The starting design is an 85-residue minibinder that lays its first and third helices against a largely helical surface of its target, a 4-vinyl reductase (4VR) domain-containing protein from Cyanophyceae.

Target sequence, possibly a single domain of the protein: MNLNYVLEAWWWPFTAQGWGNWEVDMSEQKNGFMFVNIFDSAVARTLGDVGKPVCHIYAGLLAGFFSNLVKKDLNAIEIQCYAMGETYCKFLIGKKDRIDAATFWLNEGALAKDIEKRLHHEEYLK

Starting binder: DEEDYEEESEITKRLFSIFFDKMMKMDPDDPDDVRELIRELEKLLDKSGLSSHIKKAFKKLLKHFKKNAPVFLIVLKELKKYIKQ

The predicted pose of the binder on its target:
């Protein structure tokens, strides 16, 4: 019944090993995208402090997990990073066209809020 | 190194896709199935181009999954019921 409890139980080994807590938003999954927030990652903080970023590792992990779970080829990117003064990391997971669009916007300097707004705007125009 | 990061992301995606697929198929009460899964994943991890720090972190995760495999199989099966595409 409660998807959030099942996801928390699945992520528990990651939390126990210092990979942080997660928050999953699958509300737009059938529209081709979803979000995951990562909080309080000792792994990310410790390795980031010595110049060994792990954002791309989280992206790969999330893409592999959710692709297997929903049986679609999904990609992932980080759209907000705690290393830029934020308190948590936010990842966008979605189909290739959604990820390509978000990557283009990130390269132009868009912030996470702008990317989220543009993704939702495109849904209203479909 | 930017190309190394993209490669590491793809390696990680493949590893976790394989990991979850095999975990759903394994008999967590059969020590041979659990040992074989961990051996295969460690082999893939060792052959990967991932940095040593990431390999060590993933090996700790694999050990934790091995210890708690029956719980995680139940959780994965429940999760698939909620996500029907």
């Amino acid at each position: 019944m409660n998807l959030n409890y099942v996801l928390e139980a699945w992520w528990w080994p990651f939390t126990a090993q210092g990979w942080g807590n997660w928050e999953v938003d699958m509300s737009e999954q059938k529209n081709g995208f979803m979000f995951v927030n990562i909080f309080d990652s000792a792994v990310a903080r410790t390795l980031g402090d010595v110049g060994k970023p792990v954002c791309h590792i989280y992206a790969g992990l999330l893409a592999g997990f959710f692709s297997n779970l929903v049986k679609k080829d999904l990609n992932a990117i980080e759209i907000q990073c705690y290393a830029m003064g934020e308190t948590y990391c936010k990842f966008l997971i979605g189909k290739k066209d959604r990820i390509d669009a978000a990557t283009f916007w990130l390269n132009e300097g868009a912030l996470a809020k702008d990317i989220e707004k543009r993704l939702h705007h495109e849904e209203y125009l479909k | 190194d930017e190309e190394d990061y993209e490669e590491e992301s793809e390696i990680t995606k493949r590893l976790f896709s394989i990991f979850f697929d095999k975990m759903m198929k394994m008999d967590p009460d059969d020590p041979d199935d659990v040992r074989e899964l961990i051996r295969e994943l460690e082999k893939l991890l060792d052959k990967s181009g991932l940095s040593s720090h990431i390999k060590k972190a993933f090996k700790k995760l694999l050990k934790h999954f091995k210890k708690n495999a029956p719980v995680f199989l139940i959780v994965l099966k429940e999760l698939k019921k909620y996500i029907k595409q």

The binder's first helix follows the target helix running from His56 to Asn68, presenting Thr12, Phe16 and Phe20, while its Lys13 forms a salt bridge with target Asp73. The third helix brings Phe58 against target Trp19 and Ile57, then continues with mostly hydrophobic side chains past target Phe14, Pro13 and Trp10 toward the target's amino terminus. The structures and all effects on binding come from a prediction model, so they are presumably sensible estimates, but none is a measurement. Each trial alters the baseline, meaning the best binder so far, and is compared with it.

Trial 1 puts tyrosine in place of Phe16, in the first helix, and scores below the baseline. Phenylalanine rests against target Phe14 and Leu61. Tyrosine keeps both, reaches target Gly64 and Phe65, and hydrogen bonds to target Trp10, but binder Ser17 loses its bond to target Asn68. Extra contacts need not help: a rigid ring with a hydroxyl may be awkward in this mostly nonpolar pocket. The substitution is dropped.

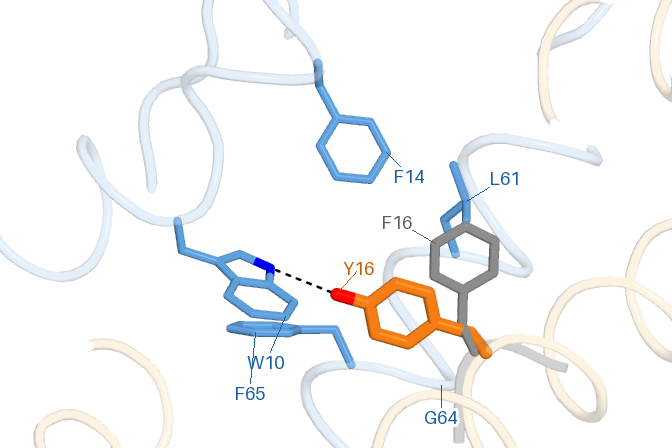
Tyrosine in place of Phe16, with the old side chain gray, the new one orange, and target Trp10, Phe14, Leu61, Gly64 and Phe65 blue. In every panel, a dashed line is a polar contact in that particular model; the text counts only contacts that most of the models share.

Trial 2, methionine in place of Phe16, gives a predicted gain. Methionine gives up target Phe14, keeps target Leu61, and adds target Trp10, Gly64 and Phe65. Nearby, binder Thr12 and Lys13 gain hydrogen bonds to the target backbone. Since tyrosine reaches the same neighbours, the likely advantage is a flexible, nonpolar chain that lets the helices settle together. This design becomes the baseline.

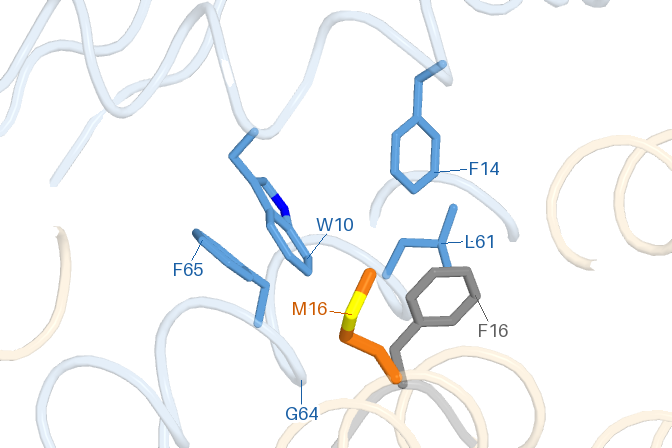
Methionine in place of Phe16, among target Trp10, Phe14, Leu61, Gly64 and Phe65.

Trial 3 combines tyrosine in place of Phe19, serine in place of Phe20, asparagine in place of Asp21 and lysine in place of Ile83, and ranks far lower. Position 19 lets go of target Trp10, the ring at 20 no longer covers target Phe65, Asn68 and Leu69, and position 83 leaves target Met26, Leu69 and Val70. The binder shifts, with serine bonding to the target backbone and asparagine and lysine to target Asn68. These bonds apparently cannot repay the lost hydrophobic contact, though no single substitution can be blamed.

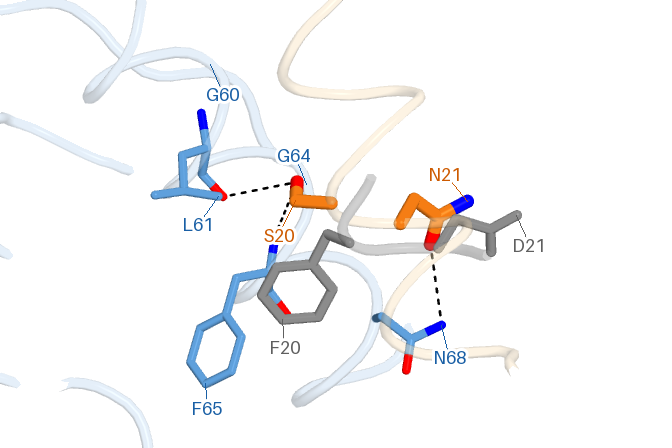
Serine in place of Phe20 and asparagine in place of Asp21, near target Leu61, Phe65 and Asn68, with the old binder overlaid on the new pose.

With histidine in place of Leu79, trial 4 is much less likely to bind, by the model. This third-helix leucine sits among target Val6, Leu7, Trp10 and Phe65. Histidine hydrogen bonds to target Trp10 and Asn68 but abandons the two aliphatic residues, and binder Thr12 loses its bonds to the target backbone. The greasy patch seems to prefer a nonpolar partner, and Leu79 stays.

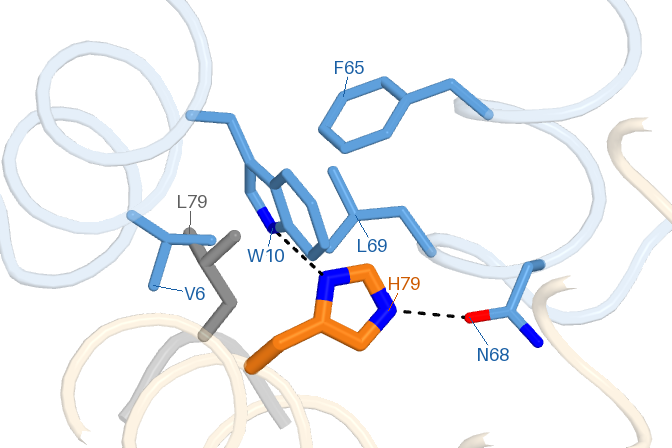
Histidine in place of Leu79, near target Val6, Trp10, Phe65 and Asn68, with the old binder overlaid on the new pose.

Trial 5 places glutamine in place of Glu78 and scores about level with the baseline. Either side chain only grazes target Val6, so the charge at this third-helix position probably matters little. Ties are not carried forward.

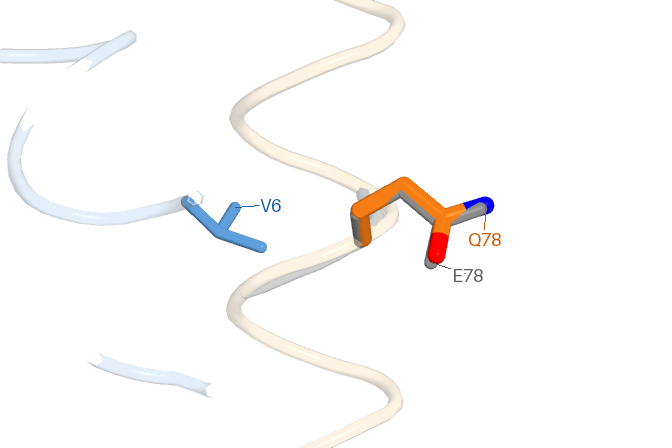
Glutamine in place of Glu78, beside target Val6.

In trial 6, phenylalanine in place of Tyr82 leaves the ranking essentially unchanged. Tyrosine hydrogen bonds to the backbone of target Met1 and Asn2. Phenylalanine loses those bonds but lies against target Met1, Asn2, Leu3 and Val6, suggesting that the hydroxyl is dispensable when a ring remains.

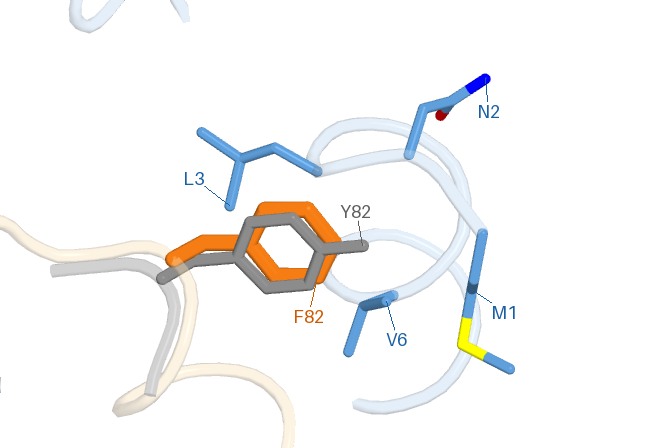
Phenylalanine in place of Tyr82, with target Met1, Asn2, Leu3 and Val6.

Trial 7 brings phenylalanine in place of Lys13, leucine in place of Ala57, lysine in place of Leu61 and alanine in place of Val75, for a large predicted loss. In the baseline, binder Lys13 pairs with target Asp73, binder Ala57 and Leu61 meet target Trp19, and binder Val75 touches target Ala9 and Trp10. The variant cannot be placed reliably, so its contacts are unknown. Removing a salt bridge and pushing a charge toward aromatic residues are both plausible costs.

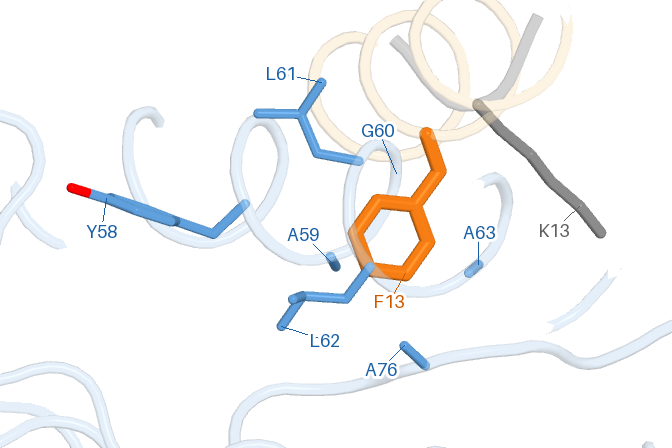
Phenylalanine in place of Lys13, overlaid on the earlier design's pose, near target Gly60, Ala63 and Ala76.

Trial 8 has proline in place of both Glu8 and Met16, glycine in place of Ser17 and methionine in place of Ile54, and scores far below the baseline. Position 8 nearly leaves target Ile57, position 16 loses target Trp10 and Leu61, and position 17 loses a hydrogen bond to target Asn68, although the new methionine adds target Trp19. Proline and glycine both tend to destabilize helices, so the first helix itself may suffer.

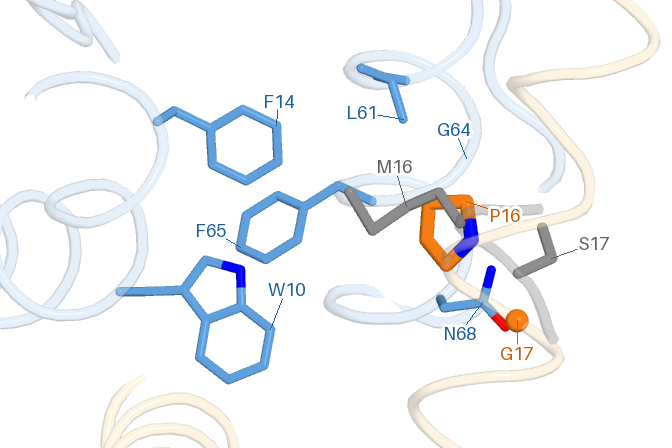
Proline in place of Met16 and glycine in place of Ser17, near target Trp10, Leu61, Gly64, Phe65 and Asn68.

Asparagine in place of Phe58, in trial 9, ranks far lower. The phenylalanine ring spans target Trp19, Ile57 and Leu61, and without it the model finds no dependable arrangement of the complex. A small amide presumably cannot fill this hydrophobic hollow.

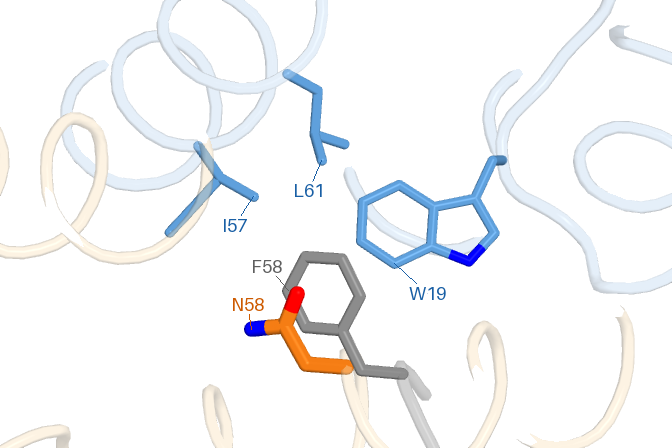
Asparagine in place of Phe58, overlaid on the earlier design's pose, with target Trp19, Ile57 and Leu61.

Trial 10 uses alanine in place of Thr12, valine in place of Ile54, methionine in place of His64 and histidine in place of Tyr82, and roughly ties with the baseline. Alanine loses threonine's hydrogen bonds but still fits against target Ile57, Gly60 and Leu61. Valine gives up target Leu47, methionine adds target Trp12 and Gln17, and histidine keeps a bond to target Met1. The substitutions may each be mild, or their effects may cancel.

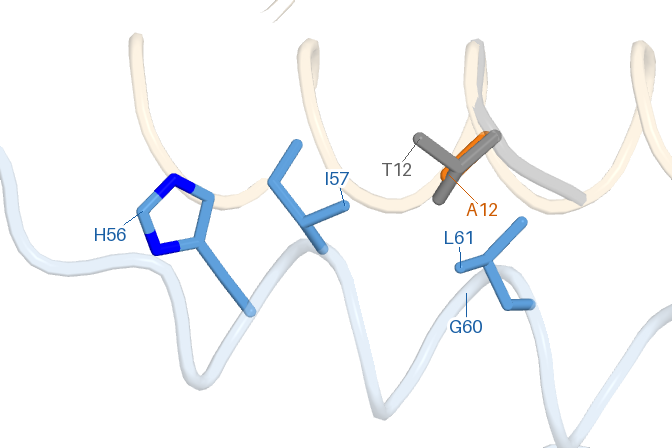
Alanine in place of Thr12, with target His56, Ile57, Gly60 and Leu61.

Trial 11 sets glutamine in place of Lys13, arginine in place of Ser17, threonine in place of Asp21 and phenylalanine in place of Glu78, and the predicted loss is large. Arginine takes over the salt bridge to target Asp73, threonine bonds to target Asn68, and phenylalanine finds no lasting partner. The binder moves, and its Glu8 leaves target Ile57. A salt bridge made from another helical turn may not hold the same alignment, though the four substitutions cannot be separated.

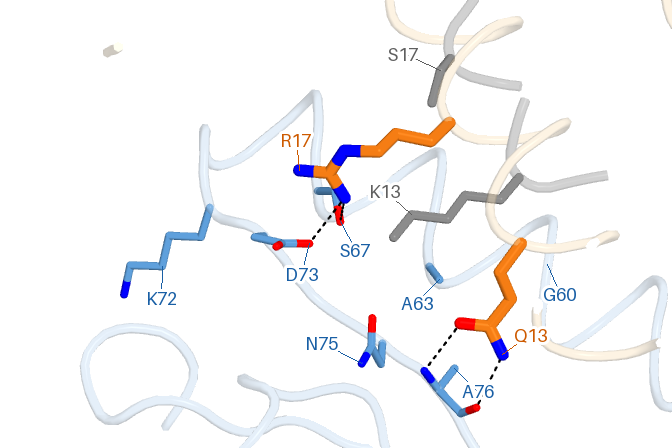
Glutamine in place of Lys13 and arginine in place of Ser17, near target Gly60, Ser67, Asp73 and Ala76.

Trial 12, threonine in place of Lys13 alone, also scores far below the baseline. Lysine stretches across target Gly60 and Ala63 to reach target Asp73 and the backbone of target Leu74. The variant has no trustworthy placement. Threonine is short, uncharged and a poorer helix former, and any of these could contribute.

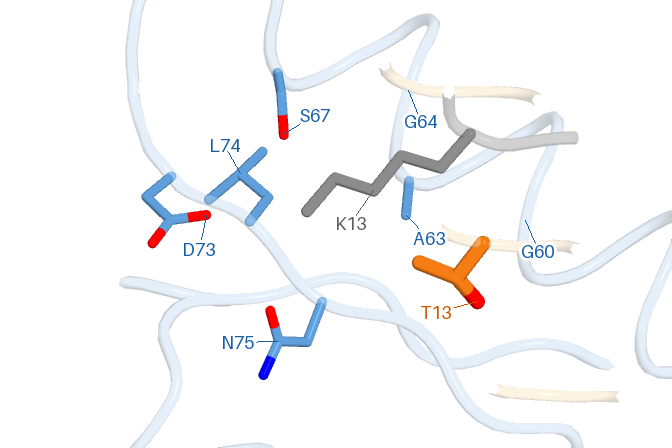
Threonine in place of Lys13, near target Gly60, Ala63, Asp73 and Leu74.

Trial 13 puts tyrosine in place of each of Met16, Ser17 and Ile83, with glutamine in place of Lys60, and ranks much lower. Position 16 loses target Trp10 and Gly64, position 17 trades its hydrogen bond to target Asn68 for surface contact, and position 83 merely brushes target Leu69. Position 60 loses only a faint contact with target Gln17. The rings may be too bulky for these sites, which agrees with the earlier tyrosine at 16.

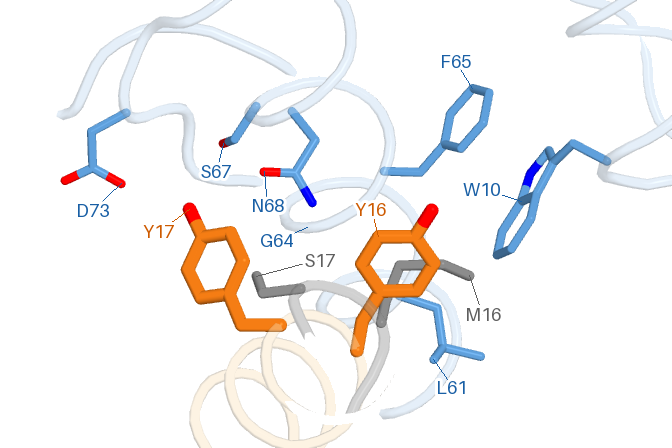
Tyrosine in place of Met16 and of Ser17, near target Trp10, Leu61, Gly64, Phe65 and Asn68.

Trial 14 has tryptophan in place of His53, arginine in place of Val71, tyrosine in place of Phe72 and leucine in place of Glu78, and is more likely to bind, by the model. Where histidine meets only target Leu47, tryptophan also covers target Val43 and Thr46. Tyrosine keeps the old ring's contacts with target Trp10 and Pro13, leucine skims target Met1 and Val6, and position 71 remains without a steady partner. Binder Leu61 also gains a backbone hydrogen bond to target Gln17. The broader tryptophan ring is a plausible contributor, but nothing isolates it. All four substitutions enter the baseline.

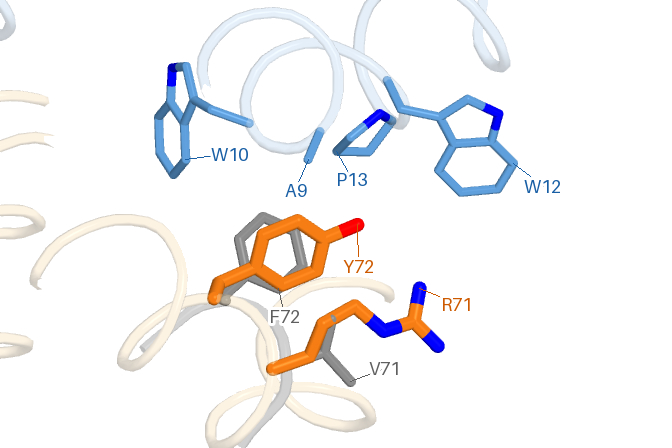
Tyrosine in place of Phe72 and arginine in place of Val71, with target Ala9, Trp10, Trp12 and Pro13.

In trial 15, aspartate in place of Phe58 brings a large predicted loss. With the ring gone from target Trp19, Ile57 and Leu61, the binder's position is again uncertain. Burying a charge is costly, but neutral asparagine also fares badly, so the missing hydrophobic bulk is the likelier shared cause.

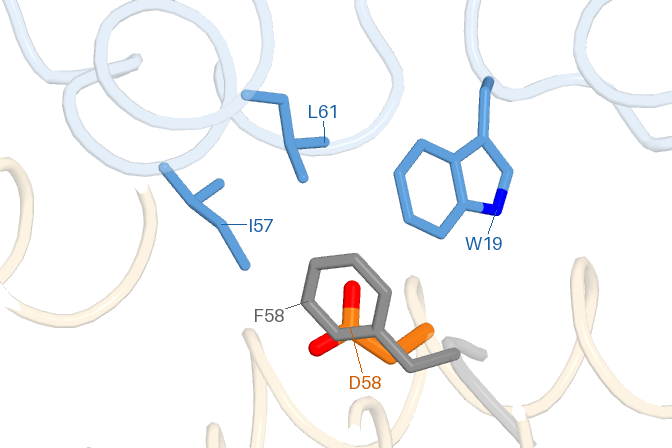
Aspartate in place of Phe58, overlaid on the earlier design's pose, with target Trp19, Ile57 and Leu61.

Trial 16 combines leucine in place of Phe20, aspartate in place of Leu76 and arginine in place of both Lys80 and Lys84, with no clear change in rank. Leucine keeps target Phe65 and Asn68 while exchanging target Leu69 for Trp10. Aspartate hydrogen bonds to that same tryptophan, and the arginines bond to target Asn68 and the backbone of target Leu69, while binder Ser17 loses its bond. In this company, position 20 seems to accept a smaller hydrophobic residue. The baseline stands.

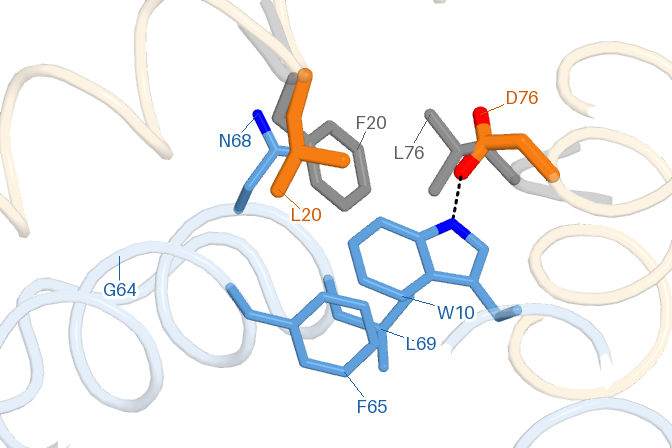
Leucine in place of Phe20 and aspartate in place of Leu76, near target Trp10, Phe65, Asn68 and Leu69.

Trial 17 puts phenylalanine back in place of Met16 and scores far below the baseline. The ring retains target Leu61 but loses target Trp10, Gly64 and Phe65. Further away, binder Trp53 parts from target Leu47 and binder Phe58 from target Ile57. This supports the inference that a rigid ring here disturbs the seating of both helices.

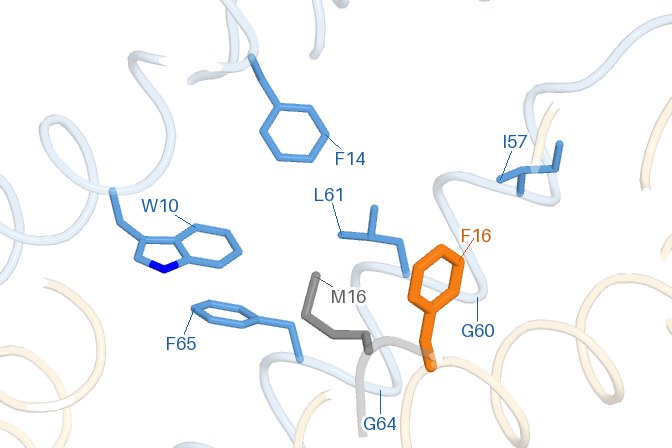
Phenylalanine in place of Met16, near target Trp10, Phe14, Leu61, Gly64 and Phe65.

Methionine in place of binder Phe65, in trial 18, ranks about even with the baseline. The ring lies against target Trp10, Pro13 and Phe14, whereas methionine makes only glancing contact with the proline. The contacts do not explain why this costs so little, and the substitution is not kept.

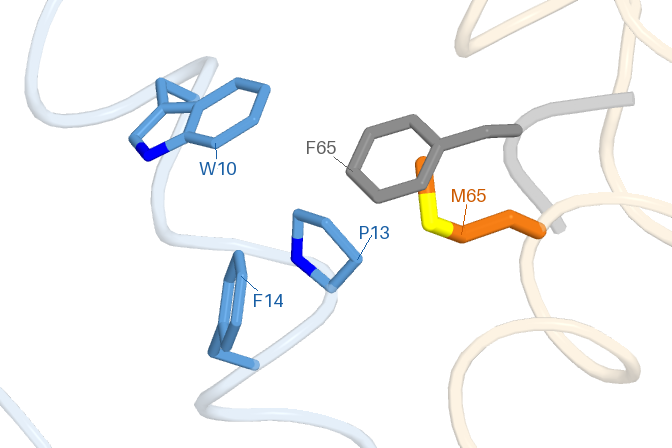
Methionine in place of binder Phe65, with target Trp10, Pro13 and Phe14.

The best design overall is that of trial 14, which differs from the start by Met16, Trp53, Arg71, Tyr72 and Leu78. It ranks higher than the starting design, and its interface is predicted with confidence.

Final binder: DEEDYEEESEITKRLMSIFFDKMMKMDPDDPDDVRELIRELEKLLDKSGLSSWIKKAFKKLLKHFKKNAPRYLIVLKLLKKYIKQ

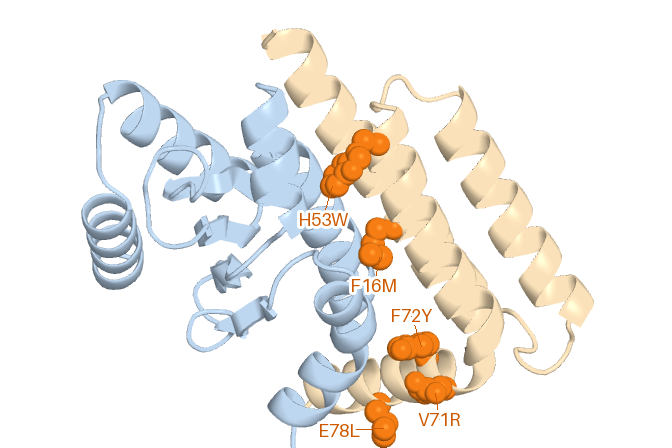
The whole final complex, with the target pale blue, the binder pale orange, and side chains that differ from the start as orange spheres.

Against this target, the predictions favor a hydrophobic two-helix face with a well-placed positive charge. On the binder's first helix they favor the long Lys13 reaching target Asp73, and flexible methionine at 16 among target Trp10, Leu61, Gly64 and Phe65. On the third they favor a large nonpolar ring at 58 against target Trp19 and Ile57, and leucine at 79 beside target Val6 and Leu7. Tryptophan at 53 and hydrophobic residues at 20 and 83 also look favorable, though only on the evidence of combined substitutions. Binder positions 65, 78 and 82 tolerate the conservative changes tried. The predictions argue against aromatic rings at 16, polar side chains at 58 or 79, replacing Lys13, and, less directly, proline or glycine within the first helix.